The starting design was a 120-residue nanobody, modelled against a helix and a neighbouring strand of an ABM domain-containing protein from Alphaproteobacteria. All structures and outcomes described here were computed, and none was tested experimentally.

Target sequence: MIGRMWTTRVDEARAAEYEAFAREISLPMFRQQPGFLGVAMMRRGEDCVVLTLWQDAGSVADLAGSDSYTRTVSAILAAGFLQGEQTLERYDVHLLADLPT

Starting nanobody: EVQLVESGGGLVQPGGSLRLSCTTSTSISSFFSMGWYRQAPGKQRELVASITNRDLTLYADSMKGRFTISRDNARNTVFLEMNNLTTEDTAVYYCNAYLLEGGTRIKKYWGQGTQVTVSS

Folding the sequences together gives this model.
């Protein structure tokens, strides 16, 4: 199981647009990907984290090579509400337990 | 250091055409995407068109059918063909690029801009 952590800053005045994009475009794109297990989308002020969970490294590679992912990244970058650099980190998940209801 | 150099701007009459070029000092295949934004006086900078390293294009709705983005990897150049220009297309046009560093970081770069003036 792979954890994929994407980070950015956003223009806080446009945070509603970022959250709408995440709900309406990013989430459906992730749900269509083979091996997608789940997502947490989190903010603290300008700081944003999207943590996605994947079955294996092959699933993450398939995401990165997909046209749907490439279109989604192109669209969010072009929207203009992202600030600073975006970073992407990959983790081996050693424990996932007890999700809240 | 990444440098983006625009050319091809100028004065054109309504209904005319222009071709903008953006040349980069770094191999164009190193970028996730390159594209064009524009800013008219008193307006915010807006997307015109972008093209990804997988040749996927994105156009703003108002540019559909009039503008074409393309790239030439051998020349490290991105082109914007602009047709049927109107006075509303008058703006500074900026080349933009997103560099994907080592698969872990996306850095944004801007050119200095080139003026396009459509005189009625």

Numbering runs sequentially along each chain and follows no antibody scheme. On the target helix, F32 of CDR1 lay across T70, V73, S74 and L77, while framework residue L47 rested on target A78. In CDR2, T52 touched target T70, and L56 covered target D67, T70 and R71. Between them, R54 leaned on target T70, formed a salt bridge with D67 and hydrogen-bonded to the backbone of G65.

CDR3 linked the helix to the strand. Its Y98 lay against target L77 and hydrogen-bonded to that residue's backbone. Binder T104 and I106 paired backbone to backbone with target L88 and Q86, respectively, while binder R105 and K107 formed salt bridges with target E85.

The first design combined F32Y and N53Y, which were predicted to make the nanobody bind better. Y32 kept target T70 and V73 but gave up the phenylalanine's reach to S74 and L77. Position 53, previously without a steady partner, now grazed target A64 and T70. The added ring may have helped cover the start of the helix, but the changes were not separated. Both were carried forward as the running best.

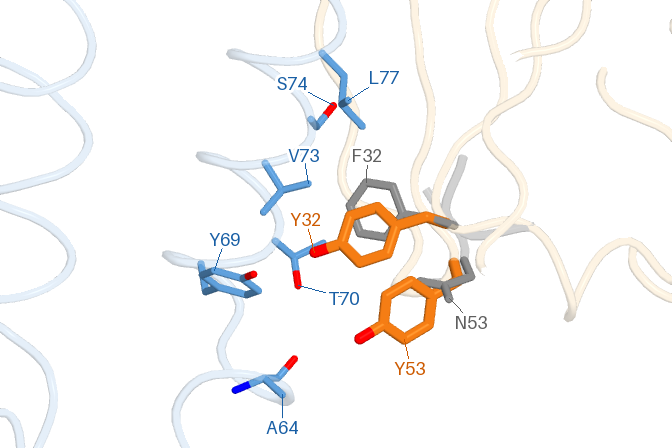
F32Y and N53Y near target A64, T70, V73, S74 and L77, with old side chains gray, new ones orange and target residues blue. Each close-up shows one of several predicted models, with close polar atoms joined by dashes; the text goes by what most predictions agree on, which may be fewer bonds.

In silico, R54E with I106R sharply lowered affinity, and neither change was kept. The variant could not be placed reliably on the target. R54 had paired with target D67, which a glutamate would probably repel. I106 had rested on target L77, a nonpolar surface poorly suited to arginine's charge.

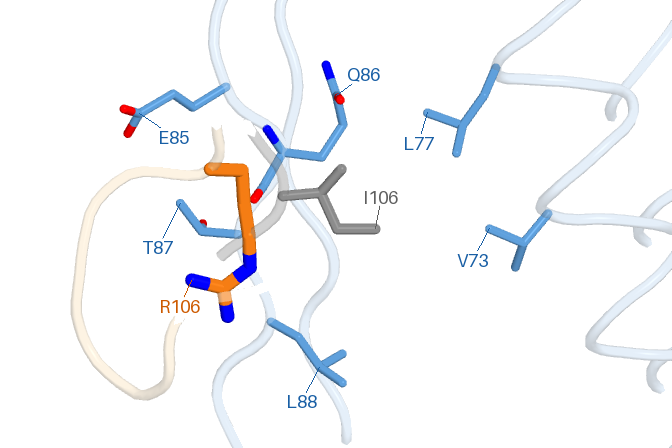
I106R overlaid on the earlier design's pose, near target V73, L77, E85 and Q86.

For the design with T57I and R105P, predicted binding fell far below the running best. No dependable binding mode emerged. T57 had made no steady contact, but R105 had formed a salt bridge with target E85. Proline removes that charge and restricts the backbone, so it may also have disturbed the strand pairing on either side.

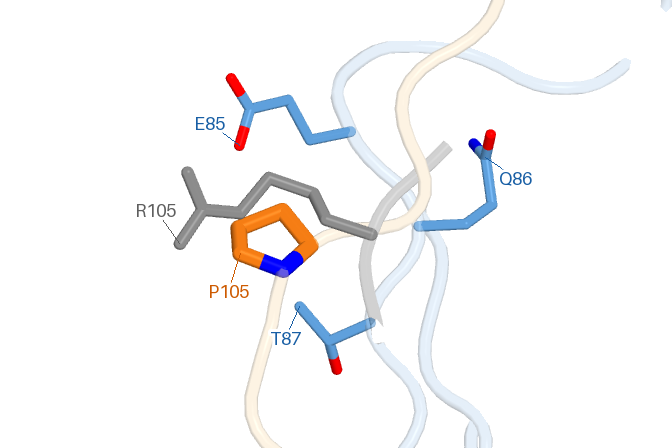
R105P beside target E85, Q86 and T87.

The model indicated that Y32F with L56P greatly weakened the interface. Y32 had touched target T70 and V73, and L56 had covered target D67, T70 and R71, but the new contacts were too uncertain to read. Proline could have bent CDR2 while removing that cover, although the lost tyrosine hydroxyl may also have mattered.

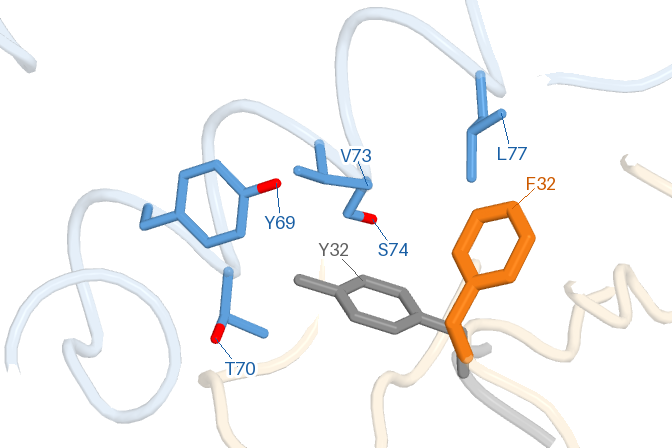
Y32F overlaid on the earlier design's pose, with target T70, V73, S74 and L77.

Pairing Y32F with T57G was predicted to make the nanobody bind far worse. F32 added target S74 and L77 to the tyrosine's contacts with T70 and V73, and position 57 had no steady partner before or after. The contacts therefore did not explain the loss. Glycine may have loosened CDR2, or the hydroxyl may have had a less visible role.

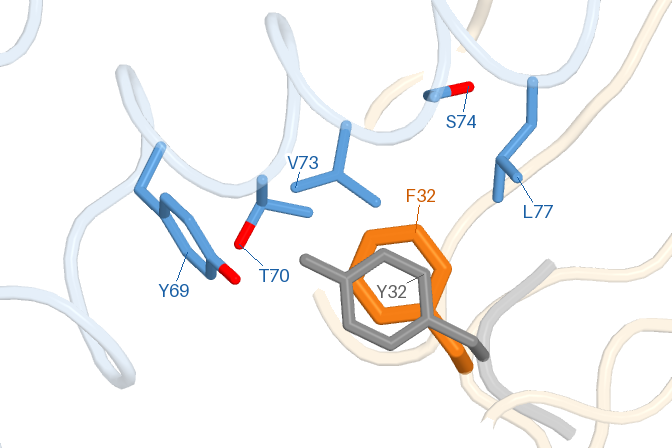
Y32F against target Y69, T70, V73, S74 and L77.

Y32M together with T52V lowered computed affinity by a wide margin. The nanobody's position became uncertain. The changes replaced the rigid ring on target T70 and V73 with a flexible chain, and removed the hydroxyl from T52, which also touched target T70. Either could have spoiled the fit along this partly polar helix face.

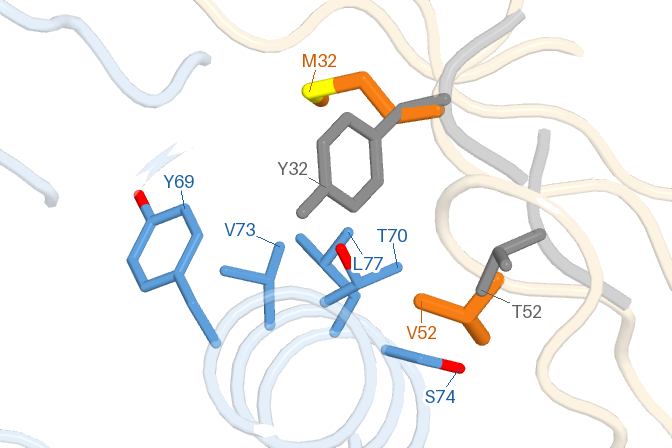
Y32M and T52V overlaid on the earlier design's pose, near target T70, V73 and S74.

For R54K with I106L, the predicted result was a gain in binding over the running best. K54 preserved arginine's contacts with target G65, D67 and T70 and also settled against D67. L106 retained the contact with target L77 and the backbone bond to Q86, while binder Y98 lost its hydrogen bond to target L77. With charge and hydrophobicity conserved, a finer fit was a plausible explanation. Both changes were carried forward.

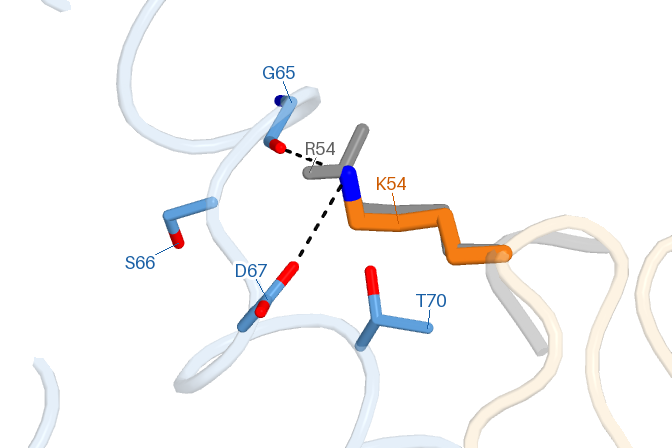
R54K beside target G65, S66, D67 and T70.

According to the model, T52I with Y53S severely weakened the interface. No trustworthy arrangement was found. In the running best, Y53 had hydrogen-bonded to the backbone of target A64, probably beyond serine's reach. Isoleucine also put a larger, nonpolar group where T52 had met target T70.

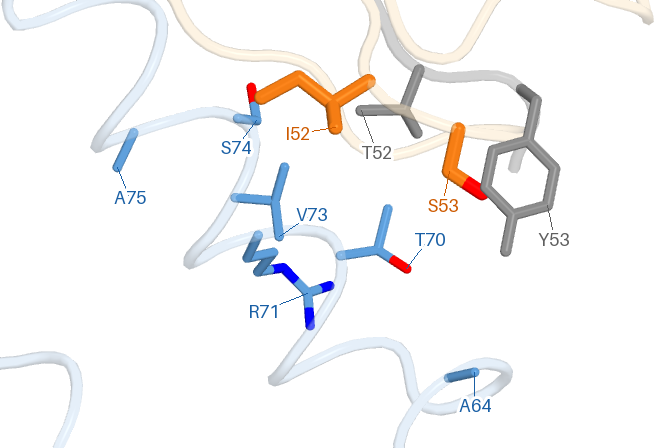
T52I and Y53S overlaid on the earlier design's pose, near target A64, T70 and S74.

The combination of S33T, T52N, L100N and E101I was predicted to make the nanobody bind better. T33 sat against target S74, whereas serine had only brushed L77. N52 traded threonine's contact with target T70 for a hydrogen bond to S74, whose hydroxyl suits an amide partner. Binder positions 100 and 101 still made no steady contact.

Elsewhere, binder Y53 gained contact with target T70 as Y32 lost it, binder S50 lost its hydrogen bond to target S74, and K54 lay less closely against target D67. The rearrangement around S74 may have driven the gain, but no change was isolated. All four entered the running best.

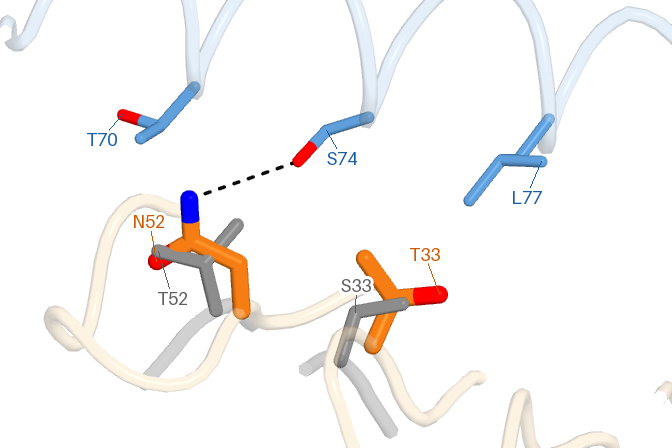
T52N and S33T with target T70, S74 and L77.

In silico, R105I with L106I cut affinity steeply. I105 still touched target E85 but lost arginine's salt bridge to it and the contact with T87. I106 kept leucine's interactions with target L77 and Q86. Binder K107 gained a salt bridge to E85 and Y32 regained target T70, without rescuing the design. Losing arginine beside the acidic residue seemed the likelier cause.

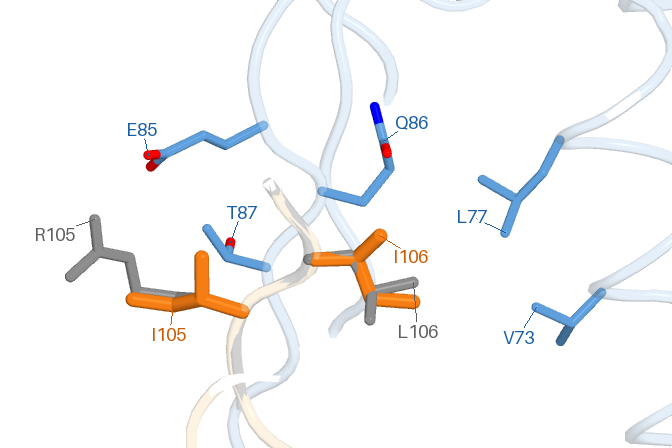
L106I and R105I near target L77, E85, Q86 and T87.

Predicted binding for I28L with D55R was about level with the running best, which stayed in place. Neither position had a steady target contact before or after, consistent with the neutral result. Binder Y32 picked up target T70 and L56 picked up target D67, with no evident benefit.

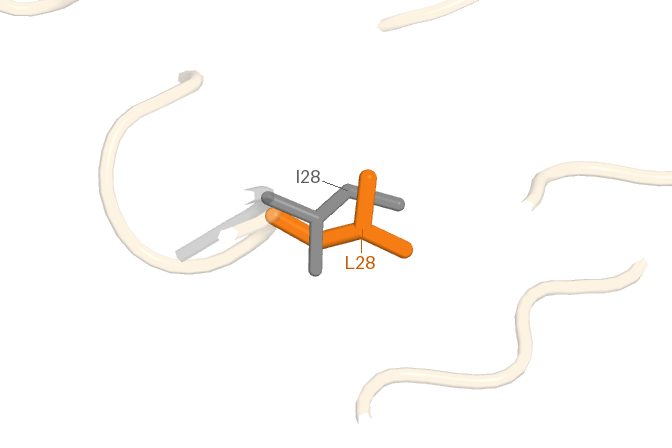
I28L, with no target residue close enough to be drawn.

The model had Y98A with L106Q weakening the interface greatly. It gave no reliable placement. Both original side chains had rested on target L77, and L106 had also paired with the backbone of target Q86. Shrinking one and making the other polar probably stripped much of the hydrophobic cover from L77.

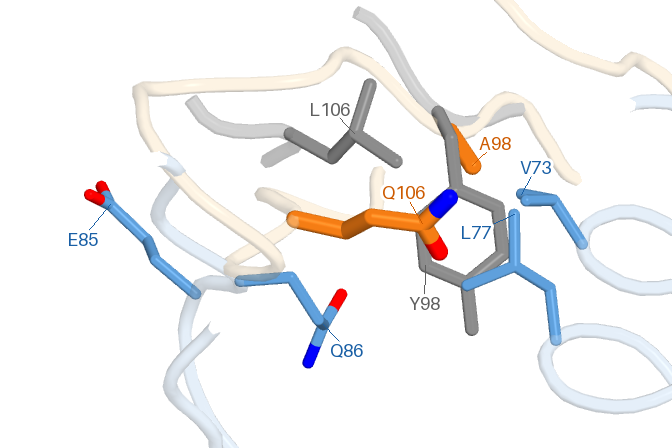
L106Q and Y98A overlaid on the earlier design's pose, near target V73, L77 and Q86.

Y32P and Y53L together were expected to make the nanobody bind far worse. The modelled complex was too uncertain to show new contacts. The design removed the rings that had met target V73 and T70, respectively, and proline may also have distorted CDR1.

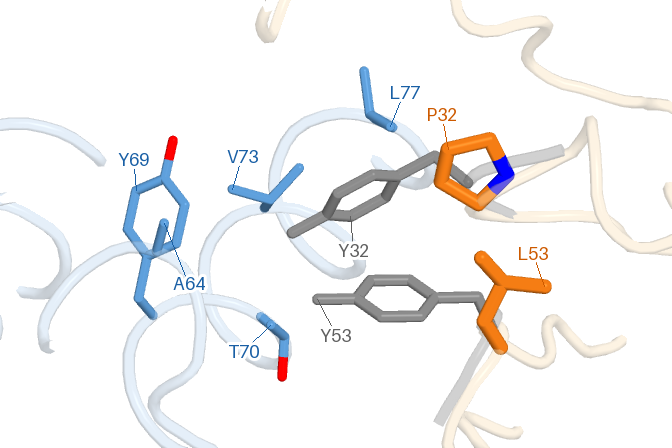
Y32P and Y53L overlaid on the earlier design's pose, near target A64, T70 and V73.

With Y53F and L106F, computed affinity dropped a long way. F53 still met target T70. F106 kept target L77 and reached V73, but lost the backbone bond to Q86. Also gone were binder T104's backbone bond to target L88, R105's salt bridge to target E85 and T33's contact with target S74. New contacts from binder Y32 and L56 to target T70 and D67 did not compensate. The bulkier ring at 106 may have levered CDR3 off the strand.

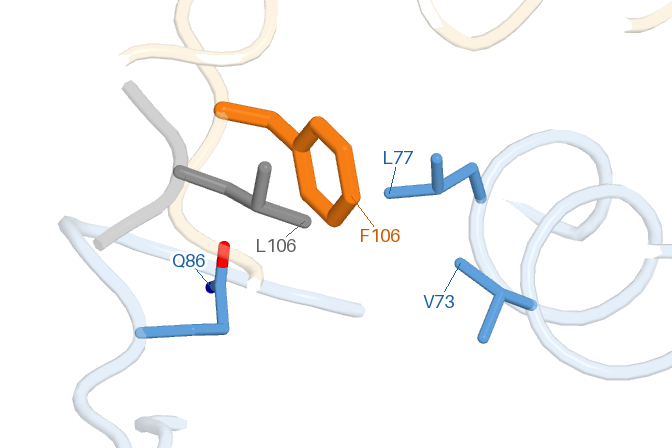
L106F beside target V73, L77 and Q86.

The design carrying T33S, T104E, R105P and L106I showed a large loss in predicted binding relative to the running best. It had no well-defined position on the target. T33 had touched target S74, and binder residues 104 to 106 had held target L77 and the stretch from E85 to L88. Removing arginine while adding an acid near E85 probably hurt, as might a proline within the paired segment.

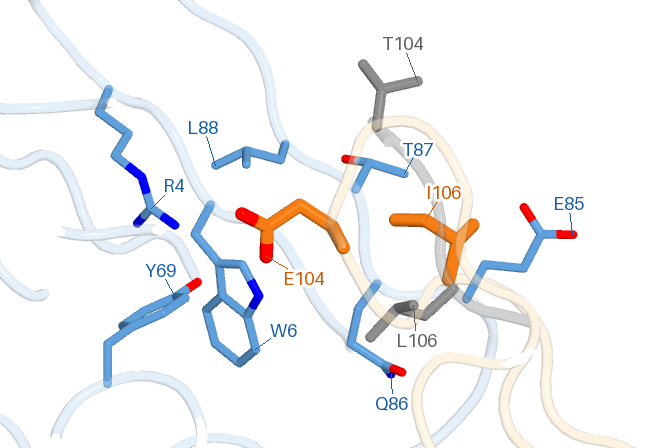
T104E and L106I overlaid on the earlier design's pose, near target R4, W6 and E85 to L88.

In the model, Y53R with L56V left the interface much weaker. R53 found no steady partner where tyrosine had met target T70. V56 kept leucine's contact with target R71, but binder K54 lost its salt bridge to target D67. The extra positive charge next to K54, or the shorter side chain at 56, may have shifted CDR2.

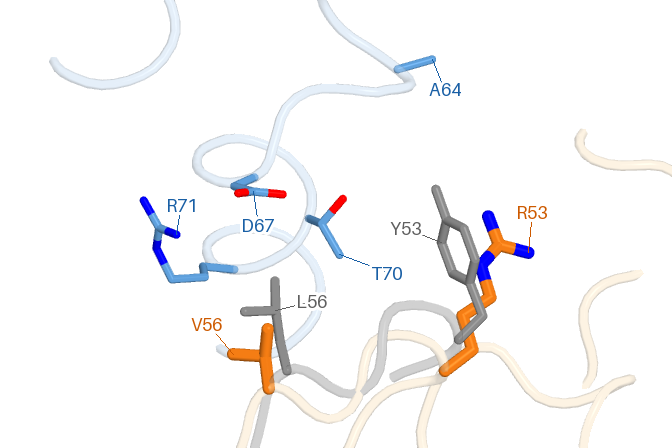
L56V and Y53R with target A64, D67, T70 and R71.

Y32F, Y53T, G103N and L106F were together predicted to make the nanobody bind far worse. No credible complex emerged. Beforehand, the tyrosines had met target V73 and T70, G103 had skimmed target L88, and L106 had held target L77 and Q86. Phenylalanine at 106 may again have upset the strand pairing, but any of the changes could have contributed.

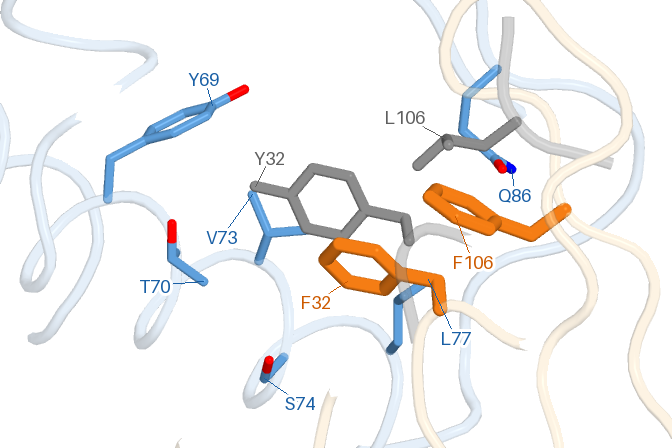
Y32F and L106F near target T70, V73, L77 and Q86.

The best design overall was the ninth, which had accumulated F32Y, S33T, T52N, N53Y, R54K, L100N, E101I and I106L. Its predicted binding was far better than that of the starting design, and its interface was modelled with confidence.

Final nanobody: EVQLVESGGGLVQPGGSLRLSCTTSTSISSFYTMGWYRQAPGKQRELVASINYKDLTLYADSMKGRFTISRDNARNTVFLEMNNLTTEDTAVYYCNAYLNIGGTRLKKYWGQGTQVTVSS

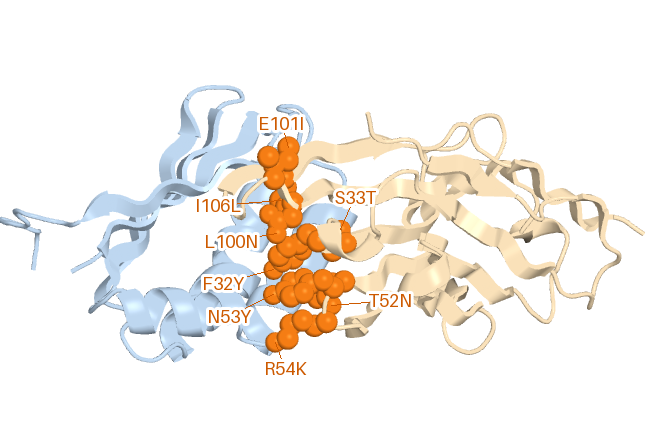
The whole final complex, with the target pale blue, the binder pale orange and side chains that differ from the start shown as orange spheres.

Along the target helix, the predictions favored a mix of aromatic and polar binder residues: tyrosines at 32 and 53 against target V73 and T70, with threonine at 33 and a hydrogen-bonding asparagine at 52 facing target S74. They favored a positive side chain at 54 for target D67 and the G65 backbone, and leucine at 56 on target R71. Binder Y37 and L47 at target A78, and L58 at target A75, completed this surface but were never varied.

In CDR3, they favored keeping the backbone of 104 and 106 paired with target L88 and Q86, arginine at 105 for target E85, and Y98 plus a medium-sized aliphatic residue at 106 over target L77. Binder K107 and K108, also never varied, met target E85 and the backbone of L82.

The predictions disfavored designs with proline at 32, 56 or 105, an acid at 54 or 104, a nonpolar branched residue at 52, or a polar, charged or aromatic residue at 106, as well as those that replaced Y32 or Y53. Because changes always came in groups, each of these preferences remains an inference. The most consistent guide was to preserve the charge pairs and the strand pairing, since extra side-chain contact elsewhere did not make up for losing them.